# Side-chain swaps in an antibody Fv against a DUF982 protein

The target was a DUF982 domain-containing protein from an unclassified Mesorhizobium.

Target sequence (residues cited without a chain tag): MLTFSSPVRVKSPRIGITREVNNVETAAEELLTWRSRSITWKAAIAACLAAKEGTGTAEEARAKFQIAAKAYGVLR

Starting Fv (heavy chain HC and light chain LC, each numbered sequentially): VH: EVQLVQSGAEVKKPGESLKISCQAFGYGGTLYVIEWIRQMPGQGLEWIGLILPDFSITNYNENFKGQATLSADKSSSTAYLQWSSLKASDTAMYFCAREELITDDNVELEYWGQGTMVTVSS VL: DVVMTQTPLSLPVTPGEPASISCTSGQSLLDREGDTWLHWYLQKPGQSPKLLIYKVSNRFSGVPDRFSGSGSGTDFTLKISRVEAEDVGVYFCSQSTHKTLTFGQGTKLEIK

The two are predicted to dock like this:
Amino acid sequence: MLTFSSPVRVKSPRIGITREVNNVETAAEELLTWRSRSITWKAAIAACLAAKEGTGTAEEARAKFQIAAKAYGVLR
Amino acid sequence: EVQLVQSGAEVKKPGESLKISCQAFGYGGTLYVIEWIRQMPGQGLEWIGLILPDFSITNYNENFKGQATLSADKSSSTAYLQWSSLKASDTAMYFCAREELITDDNVELEYWGQGTMVTVSS
Amino acid sequence: DVVMTQTPLSLPVTPGEPASISCTSGQSLLDREGDTWLHWYLQKPGQSPKLLIYKVSNRFSGVPDRFSGSGSGTDFTLKISRVEAEDVGVYFCSQSTHKTLTFGQGTKLEIK
């Protein structure tokens, strides 16, 4: 499991819950709950795959995921 | 450039389970999802859910959680839909569709399988 | 879930005449990045649905220019400038702005 140096905190679609996203696989799960396929979303999911395949890093995936979460309006 | 071929039509009785397949042929991108949609008799379309095979991660329509199970075998380029305890109201045409995620455009559900007719009757 | 409502549900047309199909959504389909994820599909008799228009107004590859899409927010329209016999089938709008992918009920276009 490729772990982030610090979590990215996102709003849950369930009322009153903050999800702490600590790793690449959890970030990919969160991204797949979003339907919008924005440029930032595509960059995030691609970075998650690159980290899983060893061609990118977990921290690159974290950075792209945080940008996508902000754009989608779920970043805390 | 990608063709999706689904398994053949099935006739089932209430309470039986279903497993249908969707196999990809041709050349597609390396990052994609497989989505499942059913069409009830008449014209309605319902989204069942999706799977990202690279991570084996699924996302389901809440209406089908506990009934539908999505899986994939990357080595054979095949995705599966399983349905437990079928009801007559599950009679439908079941489609798989593929969305390429690394593209220049924002095209969704670009490739569709031919459909699998599932009839549930006593 | 976002309800998608199409009108009309049945659309008989004489070949060569224009056709117009309306799709309305229960919520805005504009996302926070300024994109609108409203799509149109055609299901010809005996076939699977095929993409016609994506993101309101973009024709998918191979789709004739007699098809056009427009609209914003919650109100969208598909137009066919001159209907041909090959255009027969059921037209669906769909949205993917929101969590659950949803479809309109379909509009059956037929030659009268």
């Amino acid at each position: 499991m490729l772990t982030f140096s610090s979590p990215v905190r996102v709003k849950s679609p369930r009322i009153g819950i903050t999800r702490e996203v600590n790793n690449v696989e959890t970030a990919a799960e969160e991204l797949l709950t979003w339907r919008s396929r924005s440029i930032t979303w595509k960059a995030a999911i691609a970075a998650c795959l690159a980290a899983k395949e060893g061609t990118g890093t977990a921290e690159e995936a974290r950075a792209k995921f945080q940008i996508a979460a902000k754009a989608y309006g779920v970043l805390r | 450039e990608v063709q999706l071929v689904q398994s053949g039509a099935e006739v089932k009785k209430p309470g039986e389970s279903l497993k249908i397949s969707c196999q990809a042929f041709g050349y597609g991108g390396t990052l994609y999802v497989i989505e499942w949609i059913r069409q009830m008799p008449g014209q309605g379309l319902e989204w069942i859910g999706l799977i990202l095979p690279d991570f084996s991660i699924t996302n389901y329509n809440e209406n089908f959680k506990g009934q539908a199970t999505l899986s994939a075998d990357k080595s054979s380029s095949t995705a599966y839909l399983q349905w437990s305890s079928l009801k007559a109201s599950d009679t439908a045409m079941y489609f798989c569709a593929r969305e390429e995620l690394i593209t220049d455009d924002n095209v969704e559900l670009e490739y569709w399988g031919q459909g699998t007719m599932v009839t549930v009757s006593s | 879930d976002v309800v998608m409502t199409q009108t009309p549900l049945s659309l008989p047309v004489t070949p060569g005449e224009p056709a117009s199909i309306s799709c309305t959504s229960g919520q805005s389909l504009l996302d926070r990045e300024g994109d609108t994820w409203l799509h149109w599909y055609l299901q010809k008799p005996g076939q699977s649905p095929k993409l016609l228009i994506y993101k309101v107004s973009n024709r998918f590859s191979g789709v004739p220019d007699r098809f056009s899409g427009s609209g914003s927010g919650t109100d969208f329209t598909l137009k066919i400038s001159r209907v041909e016999a090959e255009d027969v089938g059921v037209y669906f709008c769909s949205q993917s702005t929101h969590k659950t992918l949803t479809f309109g009920q379909g509009t059956k276009l037929e030659i009268k």

Every structure, and every verdict on whether binding rose, fell or held, was computed rather than measured.

Round 1. The starting design, the first baseline, received leucine in place of HC Phe55, asparagine in place of HC Asp105 and glutamate in place of LC Leu101. The phenylalanine, in CDR-H2, had covered the target's Val24, Ala28, Cys48, Leu49 and Lys52. HC Asp105 had hydrogen-bonded through its backbone to Lys42, and LC Leu101 had rested against Arg35. The predicted effect was weaker binding. The leucine reached Ile45 but left Val24 and Ala28, and the Lys42 bond vanished, losses that perhaps outweighed the glutamate's new salt bridge to Arg35.

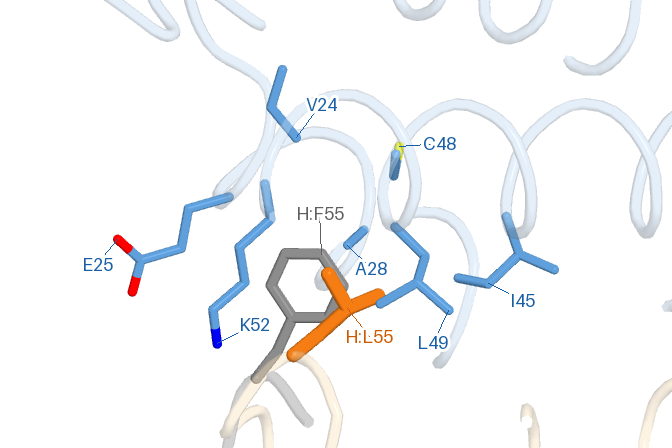
Leucine (orange) in place of HC Phe55 (gray), with target residues including Val24, Ala28 and Leu49 in blue. These views use one predicted model apiece and draw its polar contacts as dashes; the description keeps to bonds found in a majority of the models.

Round 2. Isoleucine went in place of HC Phe55, and glutamine in place of LC Glu33, a CDR-L1 residue that had hydrogen-bonded to Ser38 and Thr40 and touched Ala71. These swaps yielded a looser binder in the prediction. Isoleucine kept only Lys52, probably lacking the ring's reach across the helical surface, and glutamine dropped the Thr40 bond.

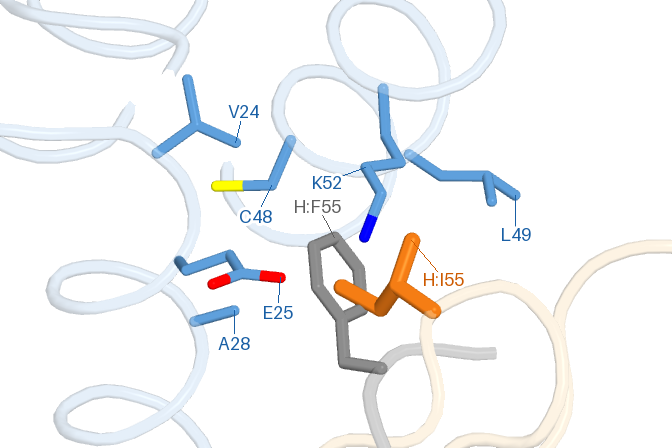
Isoleucine in place of HC Phe55, near Ala28, Leu49 and Lys52.

Round 3. Proline was tried in place of HC Leu52, tyrosine in place of HC Leu101 and glutamate in place of LC Arg32. The old residues had lain against Leu32 and Ile45, Trp41, and Gly73, respectively. What came out was a predicted decline in binding. The pose shifted, the tyrosine moved onto Lys42, Ile45 and Ala46, and Arg35 lost its salt bridges to HC Glu35 and HC Glu108. With so much rearranged, no single swap could be blamed.

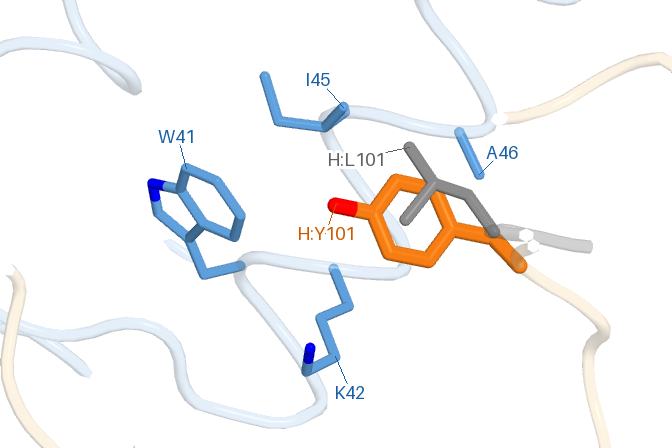
Tyrosine in place of HC Leu101, near Trp41, Lys42 and Ile45, with the old binder laid onto the new pose.

Round 4. This round put asparagine in place of HC Asp54, tyrosine in place of HC Leu101 and phenylalanine in place of LC His98. The aspartate had touched Leu49 close to the like-charged Glu53, the leucine had met Trp41, and the histidine had grazed Arg35. Binding was expected to weaken. Yet the charge repulsion disappeared, and tyrosine kept Trp41 while hydrogen-bonding to Arg37. HC Glu99 stopped leaning on Arg37, but the contacts offered no clear explanation.

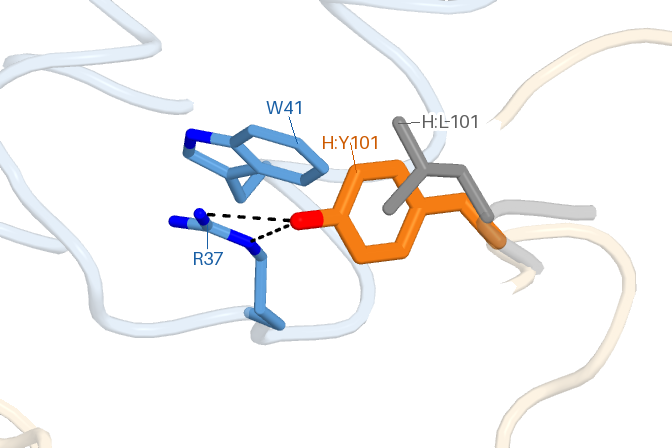
Tyrosine in place of HC Leu101, beside Arg37 and Trp41.

Round 5. CDR-H3 took threonine in place of HC Glu99, which had formed a salt bridge with Arg37, and histidine in place of HC Thr103, which had hydrogen-bonded to Lys42. The pair yielded a binder computed to be about equivalent to the baseline, which stayed. Threonine hardly reached Arg37, while histidine held Lys42 through its backbone. The salt bridge seemed dispensable, unless the histidine compensated.

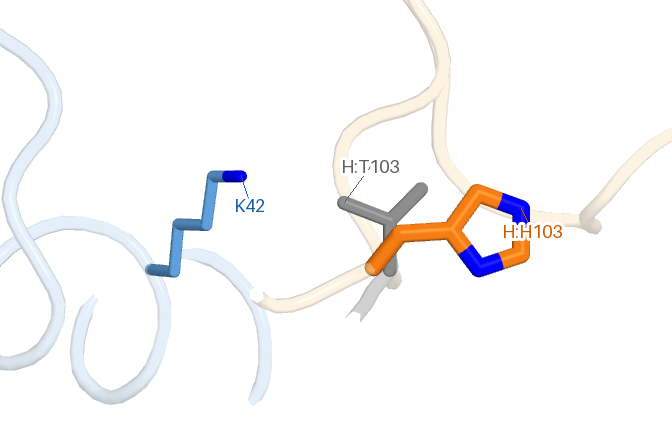
Histidine in place of HC Thr103, beside Lys42.

Round 6. Tyrosine was introduced in place of HC Glu35, the CDR-H1 partner of Arg35, with histidine in place of LC Glu33, the partner of Ser38 and Thr40. The result was a modelled decline in binding. Tyrosine only brushed Arg35 and Arg37, histidine settled against Ala71 and Tyr72, and HC Leu52 lost its contacts. The rings probably made poor substitutes for carboxylates that had supplied a salt bridge and hydrogen bonds.

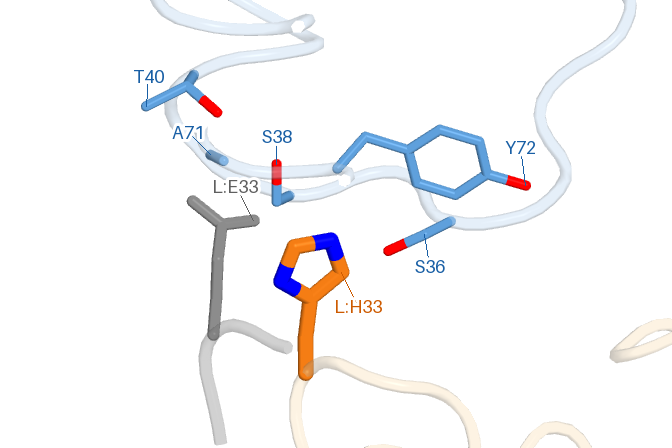
Histidine in place of LC Glu33, near Ser38, Thr40, Ala71 and Tyr72.

Round 7. Phenylalanine went in place of HC Ile57, which had lain along Ala28, Glu29 and Leu32, and tyrosine in place of LC Arg32, next to Gly73. The likely effect, by computation, was weaker binding. Both rings kept the old contacts, with phenylalanine adding Glu25 and tyrosine adding Tyr72. The contacts left the decline unexplained, a reminder that touching more need not mean fitting better.

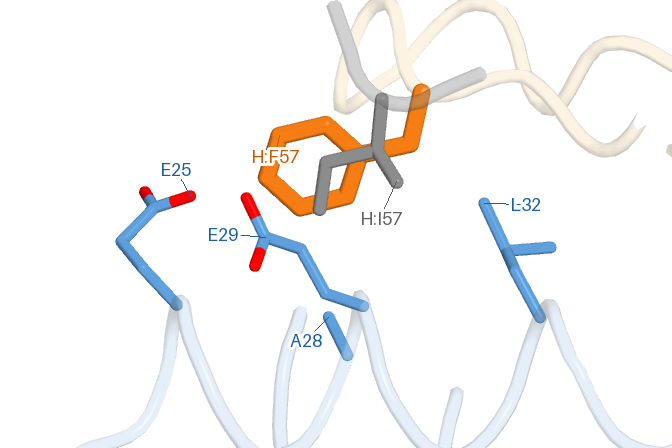
Phenylalanine in place of HC Ile57, along Glu25, Ala28, Glu29 and Leu32.

Round 8. The swaps were tyrosine in place of HC Leu50, which had pressed on Leu32, and glutamate in place of HC Thr103, hydrogen-bonded to Lys42. They yielded what was predicted to be a looser binder. Tyrosine bonded to the Leu32 backbone and reached Arg35 and Arg37, but glutamate merely skimmed Lys42, forming no salt bridge. The lost Lys42 bond or crowding by the ring may have been responsible.

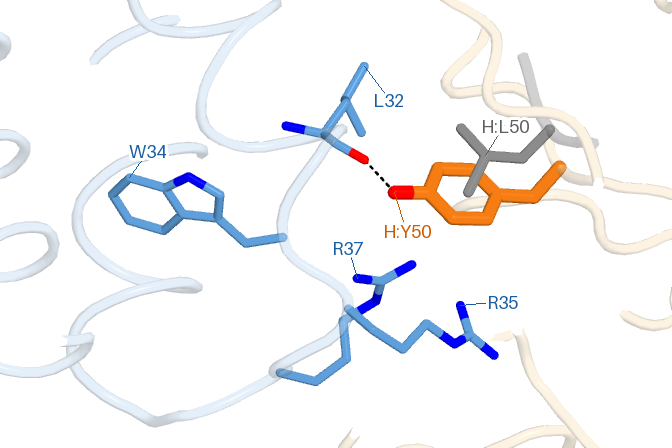
Tyrosine in place of HC Leu50, near Leu32, Arg35 and Arg37.

Round 9. Arginine was placed in the position of HC Phe55 on its largely nonpolar patch, with phenylalanine in place of LC Asp31, which had hydrogen-bonded to Ser36, and isoleucine in place of LC Arg32, beside Gly73. A steep decline in binding was predicted. Both new LC residues touched Tyr72, but the Ser36 bond from position 31 was gone. The arginine retained only Lys52, plausibly adding charge repulsion to the loss of hydrophobic cover.

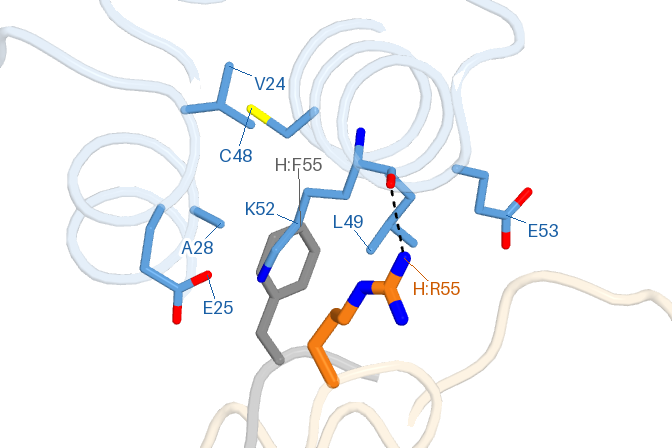
Arginine in place of HC Phe55, near Leu49, Lys52 and Glu53.

Round 10. Leucine went in place of HC Ile102, a CDR-H3 residue with no consistent target contact, and threonine in place of LC His98, at the fringe of Arg35. The predicted effect was stronger binding, and this design became the baseline. Leucine reached Ala46, perhaps because it branches farther from the backbone. Threonine stayed peripheral, though neighbouring LC Thr97 gained a backbone hydrogen bond to Tyr72. Either swap could have helped.

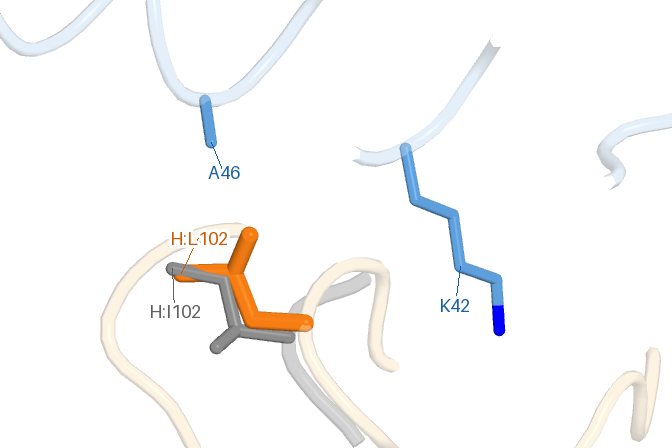
Leucine in place of HC Ile102, near Lys42 and Ala46.

Round 11. The new baseline received aspartate in place of HC Glu108, salt-bridged to Arg35, and alanine in place of LC Thr98, which had brushed Thr33 and Arg35. This yielded a binder of about equal predicted strength, and neither swap was kept. The shorter acid still reached Arg35, and alanine had little contact to lose.

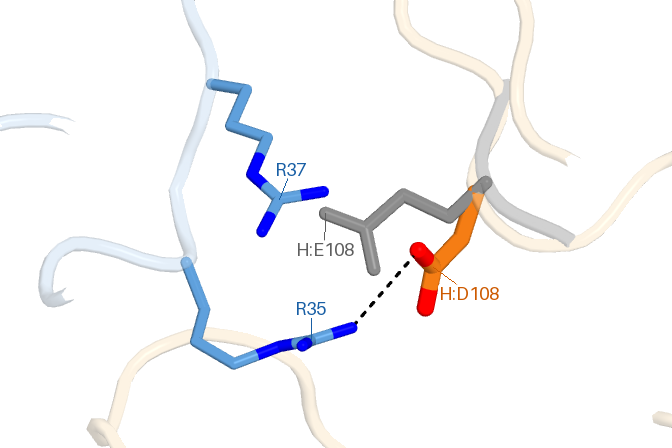
Aspartate in place of HC Glu108, near Arg35 and Arg37.

Round 12. Histidine was tried in place of HC Phe55, now covering Ala28, Cys48, Leu49 and Lys52, and phenylalanine in place of HC Asp105, now only grazing Lys42. Modelled binding fell sharply. The new phenylalanine remained marginal, histidine kept just Lys52, and HC Leu50 and HC Leu102 lost their nonpolar contacts. A smaller, more polar ring apparently could not cover this patch.

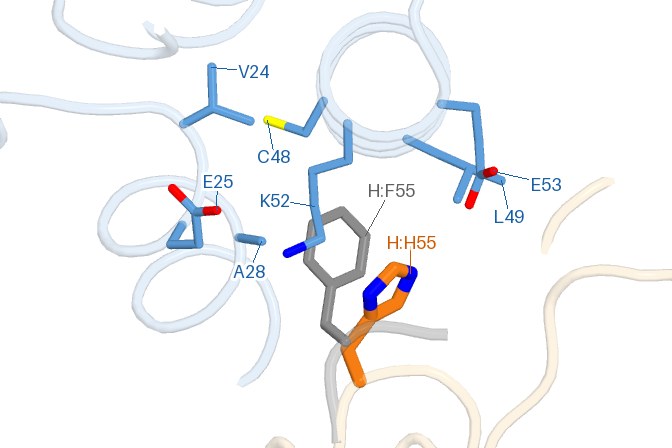
Histidine in place of HC Phe55, near Ala28, Cys48, Leu49 and Lys52.

Round 13. Phenylalanine went in place of HC Leu50, valine in place of HC Phe55 and aspartate in place of HC Glu100. The old residues had respectively touched Leu32, covered the patch around Leu49 and skimmed Lys42. Binding was expected to become much weaker. None of the replacements made firm contact, and HC Leu31 and HC Asp54 also came away from Leu49. Valine was probably too short, although HC Phe55 was never swapped alone.

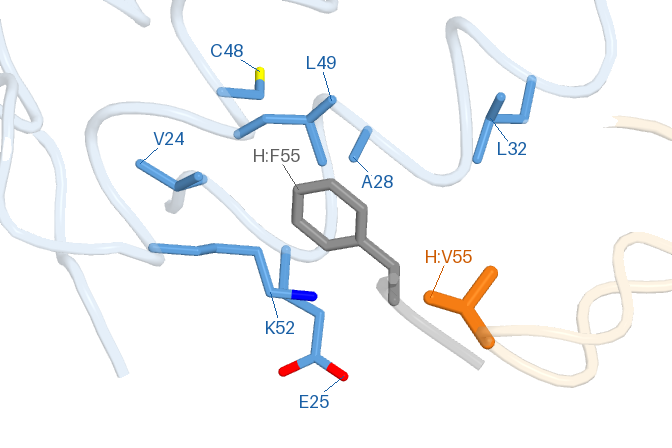
Valine in place of HC Phe55, near Leu32, Cys48, Leu49 and Lys52.

Round 14. This round put glutamine in place of HC Asn106, glutamate in place of LC Asp31 and asparagine in place of LC Thr97. HC Asn106 had bonded to the Arg37 backbone, LC Asp31 had now barely met Ser36, and LC Thr97 had bonded to Tyr72. The binder was predicted to roughly match the baseline, which stood. Glutamine preserved its bond and glutamate gained one to Ser36, possibly offsetting the backbone bonds lost at LC positions 96 and 97.

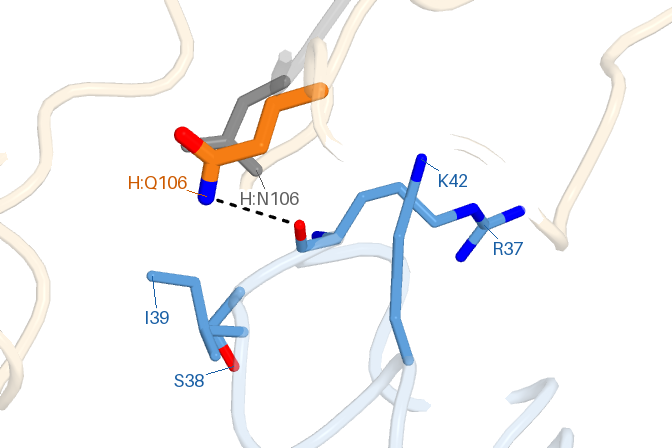
Glutamine in place of HC Asn106, near Arg37, Ser38 and Lys42.

Round 15. Glutamine was introduced in place of HC Glu108, a partner of Arg35, and tyrosine in place of LC Ser96, whose backbone had bonded to that of Ser36. No real shift in binding was computed, and the baseline stayed. Both interactions disappeared, suggesting neither was essential, perhaps because HC Glu35 could still pair with Arg35.

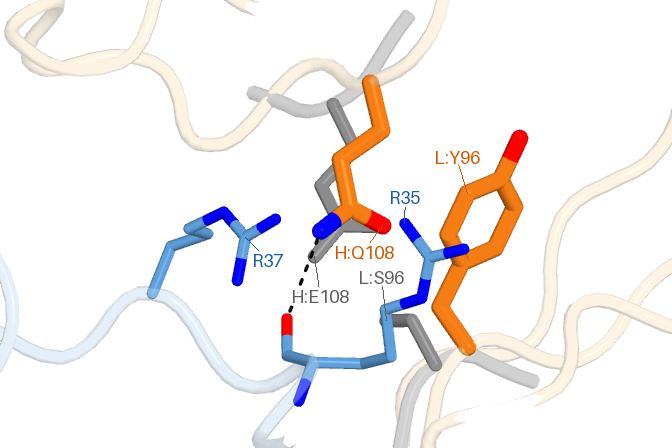
Tyrosine in place of LC Ser96 and glutamine in place of HC Glu108, near Arg35 and Arg37.

Round 16. Proline went in place of HC Thr30, threonine in place of HC Asp54 and isoleucine in place of HC Thr103. The first had lacked stable contact, the second had touched Leu49 near Glu53, and the third had bonded to Lys42 through its backbone. The predicted effect was stronger binding, and all three were carried forward. Proline brushed Leu49, threonine met Lys52 and isoleucine kept the backbone bond. Relief of repulsion from Glu53 may have contributed, though it had not sufficed in round 4.

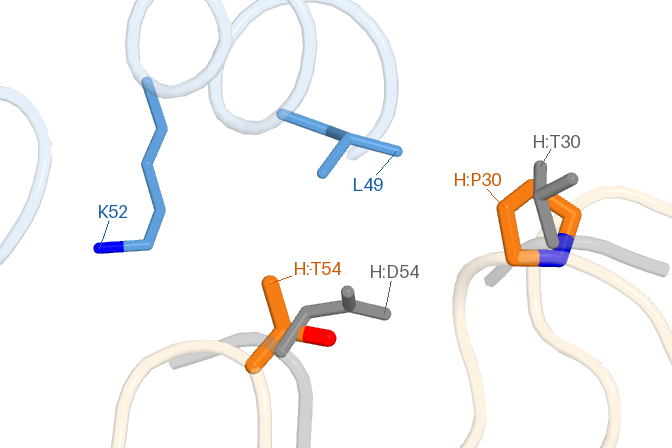
Threonine in place of HC Asp54 and proline in place of HC Thr30, near Leu49 and Lys52.

Round 17. Tryptophan was tried in place of HC Asn106, by now only loosely touching Arg37, Ser38 and Lys42, and threonine in place of LC Ser96, backbone-bonded to Ser36. They yielded a binder modelled as comparable to the baseline and were not retained. Tryptophan lay against Arg37 and Lys42, while threonine kept the bond and added Arg35. Extra contact with these flexible, charged side chains seemed to be worth little.

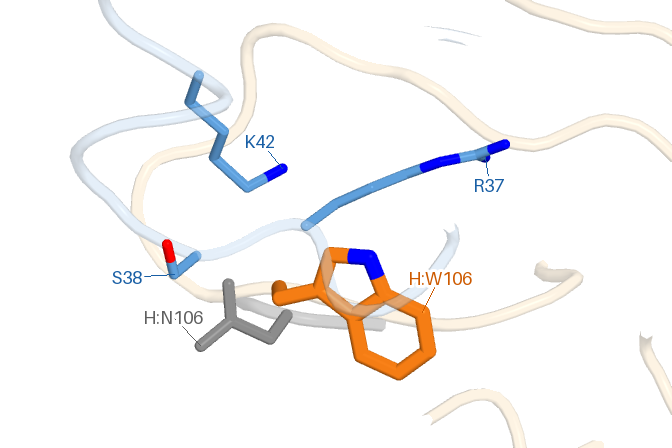
Tryptophan in place of HC Asn106, near Arg37, Ser38 and Lys42.

Round 18. Threonine went in place of HC Val33, which had grazed Leu32 and Arg37, and glutamate in place of HC Leu52, which had rested on Leu32. What followed was a predicted improvement in binding, and both were kept. Glutamate still lay against Leu32, and threonine stayed marginal. Elsewhere, HC Glu99 gained a salt bridge to Arg35, and LC Asp31 took over the Ser38 hydrogen bond from LC Glu33. The benefit may therefore have been indirect.

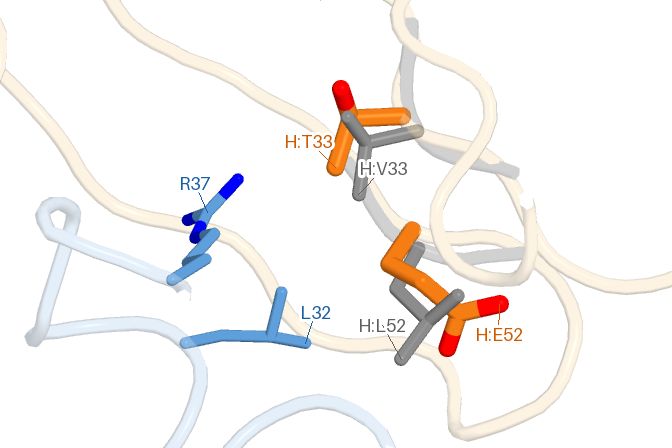
Glutamate in place of HC Leu52 and threonine in place of HC Val33, near Leu32 and Arg37.

The round 18 design was the best overall, with a confidently modelled interface and far better predicted binding than the start. It combined HC Pro30, Thr33, Glu52, Thr54, Leu102 and Ile103 with LC Thr98.

Final sequence: VH: EVQLVQSGAEVKKPGESLKISCQAFGYGGPLYTIEWIRQMPGQGLEWIGLIEPTFSITNYNENFKGQATLSADKSSSTAYLQWSSLKASDTAMYFCAREELLIDDNVELEYWGQGTMVTVSS VL: DVVMTQTPLSLPVTPGEPASISCTSGQSLLDREGDTWLHWYLQKPGQSPKLLIYKVSNRFSGVPDRFSGSGSGTDFTLKISRVEAEDVGVYFCSQSTTKTLTFGQGTKLEIK

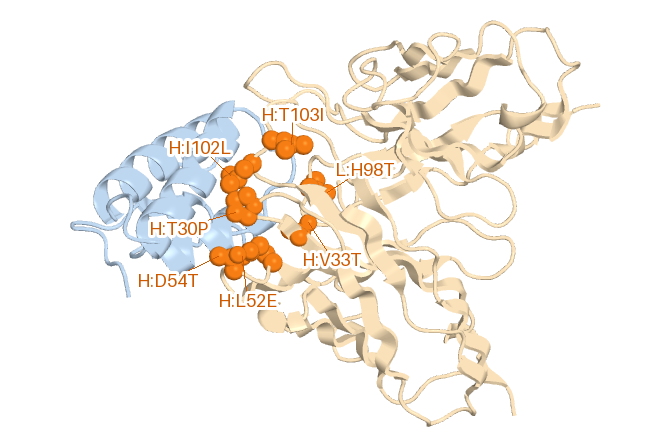
The final complex, with the target pale blue, the binder pale orange and side chains that differ from the start as orange spheres.

The predictions favored nonpolar cover for the target's helices: phenylalanine at HC 55 over Ala28, Cys48, Leu49 and Lys52, isoleucine at HC 57 against Leu32, and leucines at HC 31, 101 and 102 against Ile45, Trp41 and Ala46. HC 103 held Lys42 through its backbone and accepted isoleucine, while a neutral threonine suited HC 54.

For the loop from Arg35 to Ser38, they favored acidic partners. HC Glu35, Glu99 and Glu108 paired with the arginines, though the latter two each appeared replaceable. LC Asp31, Glu33 and Asp35 hydrogen-bonded to Ser38 or nearby Thr40, with LC Trp37 lying across the loop.

The swaps to avoid, as predicted, were replacements of HC Phe55, LC Arg32 or LC Glu33, and aromatic rings at HC 35, 50, 57 or 101. Because swaps always came in groups, these were patterns across designs rather than isolated effects.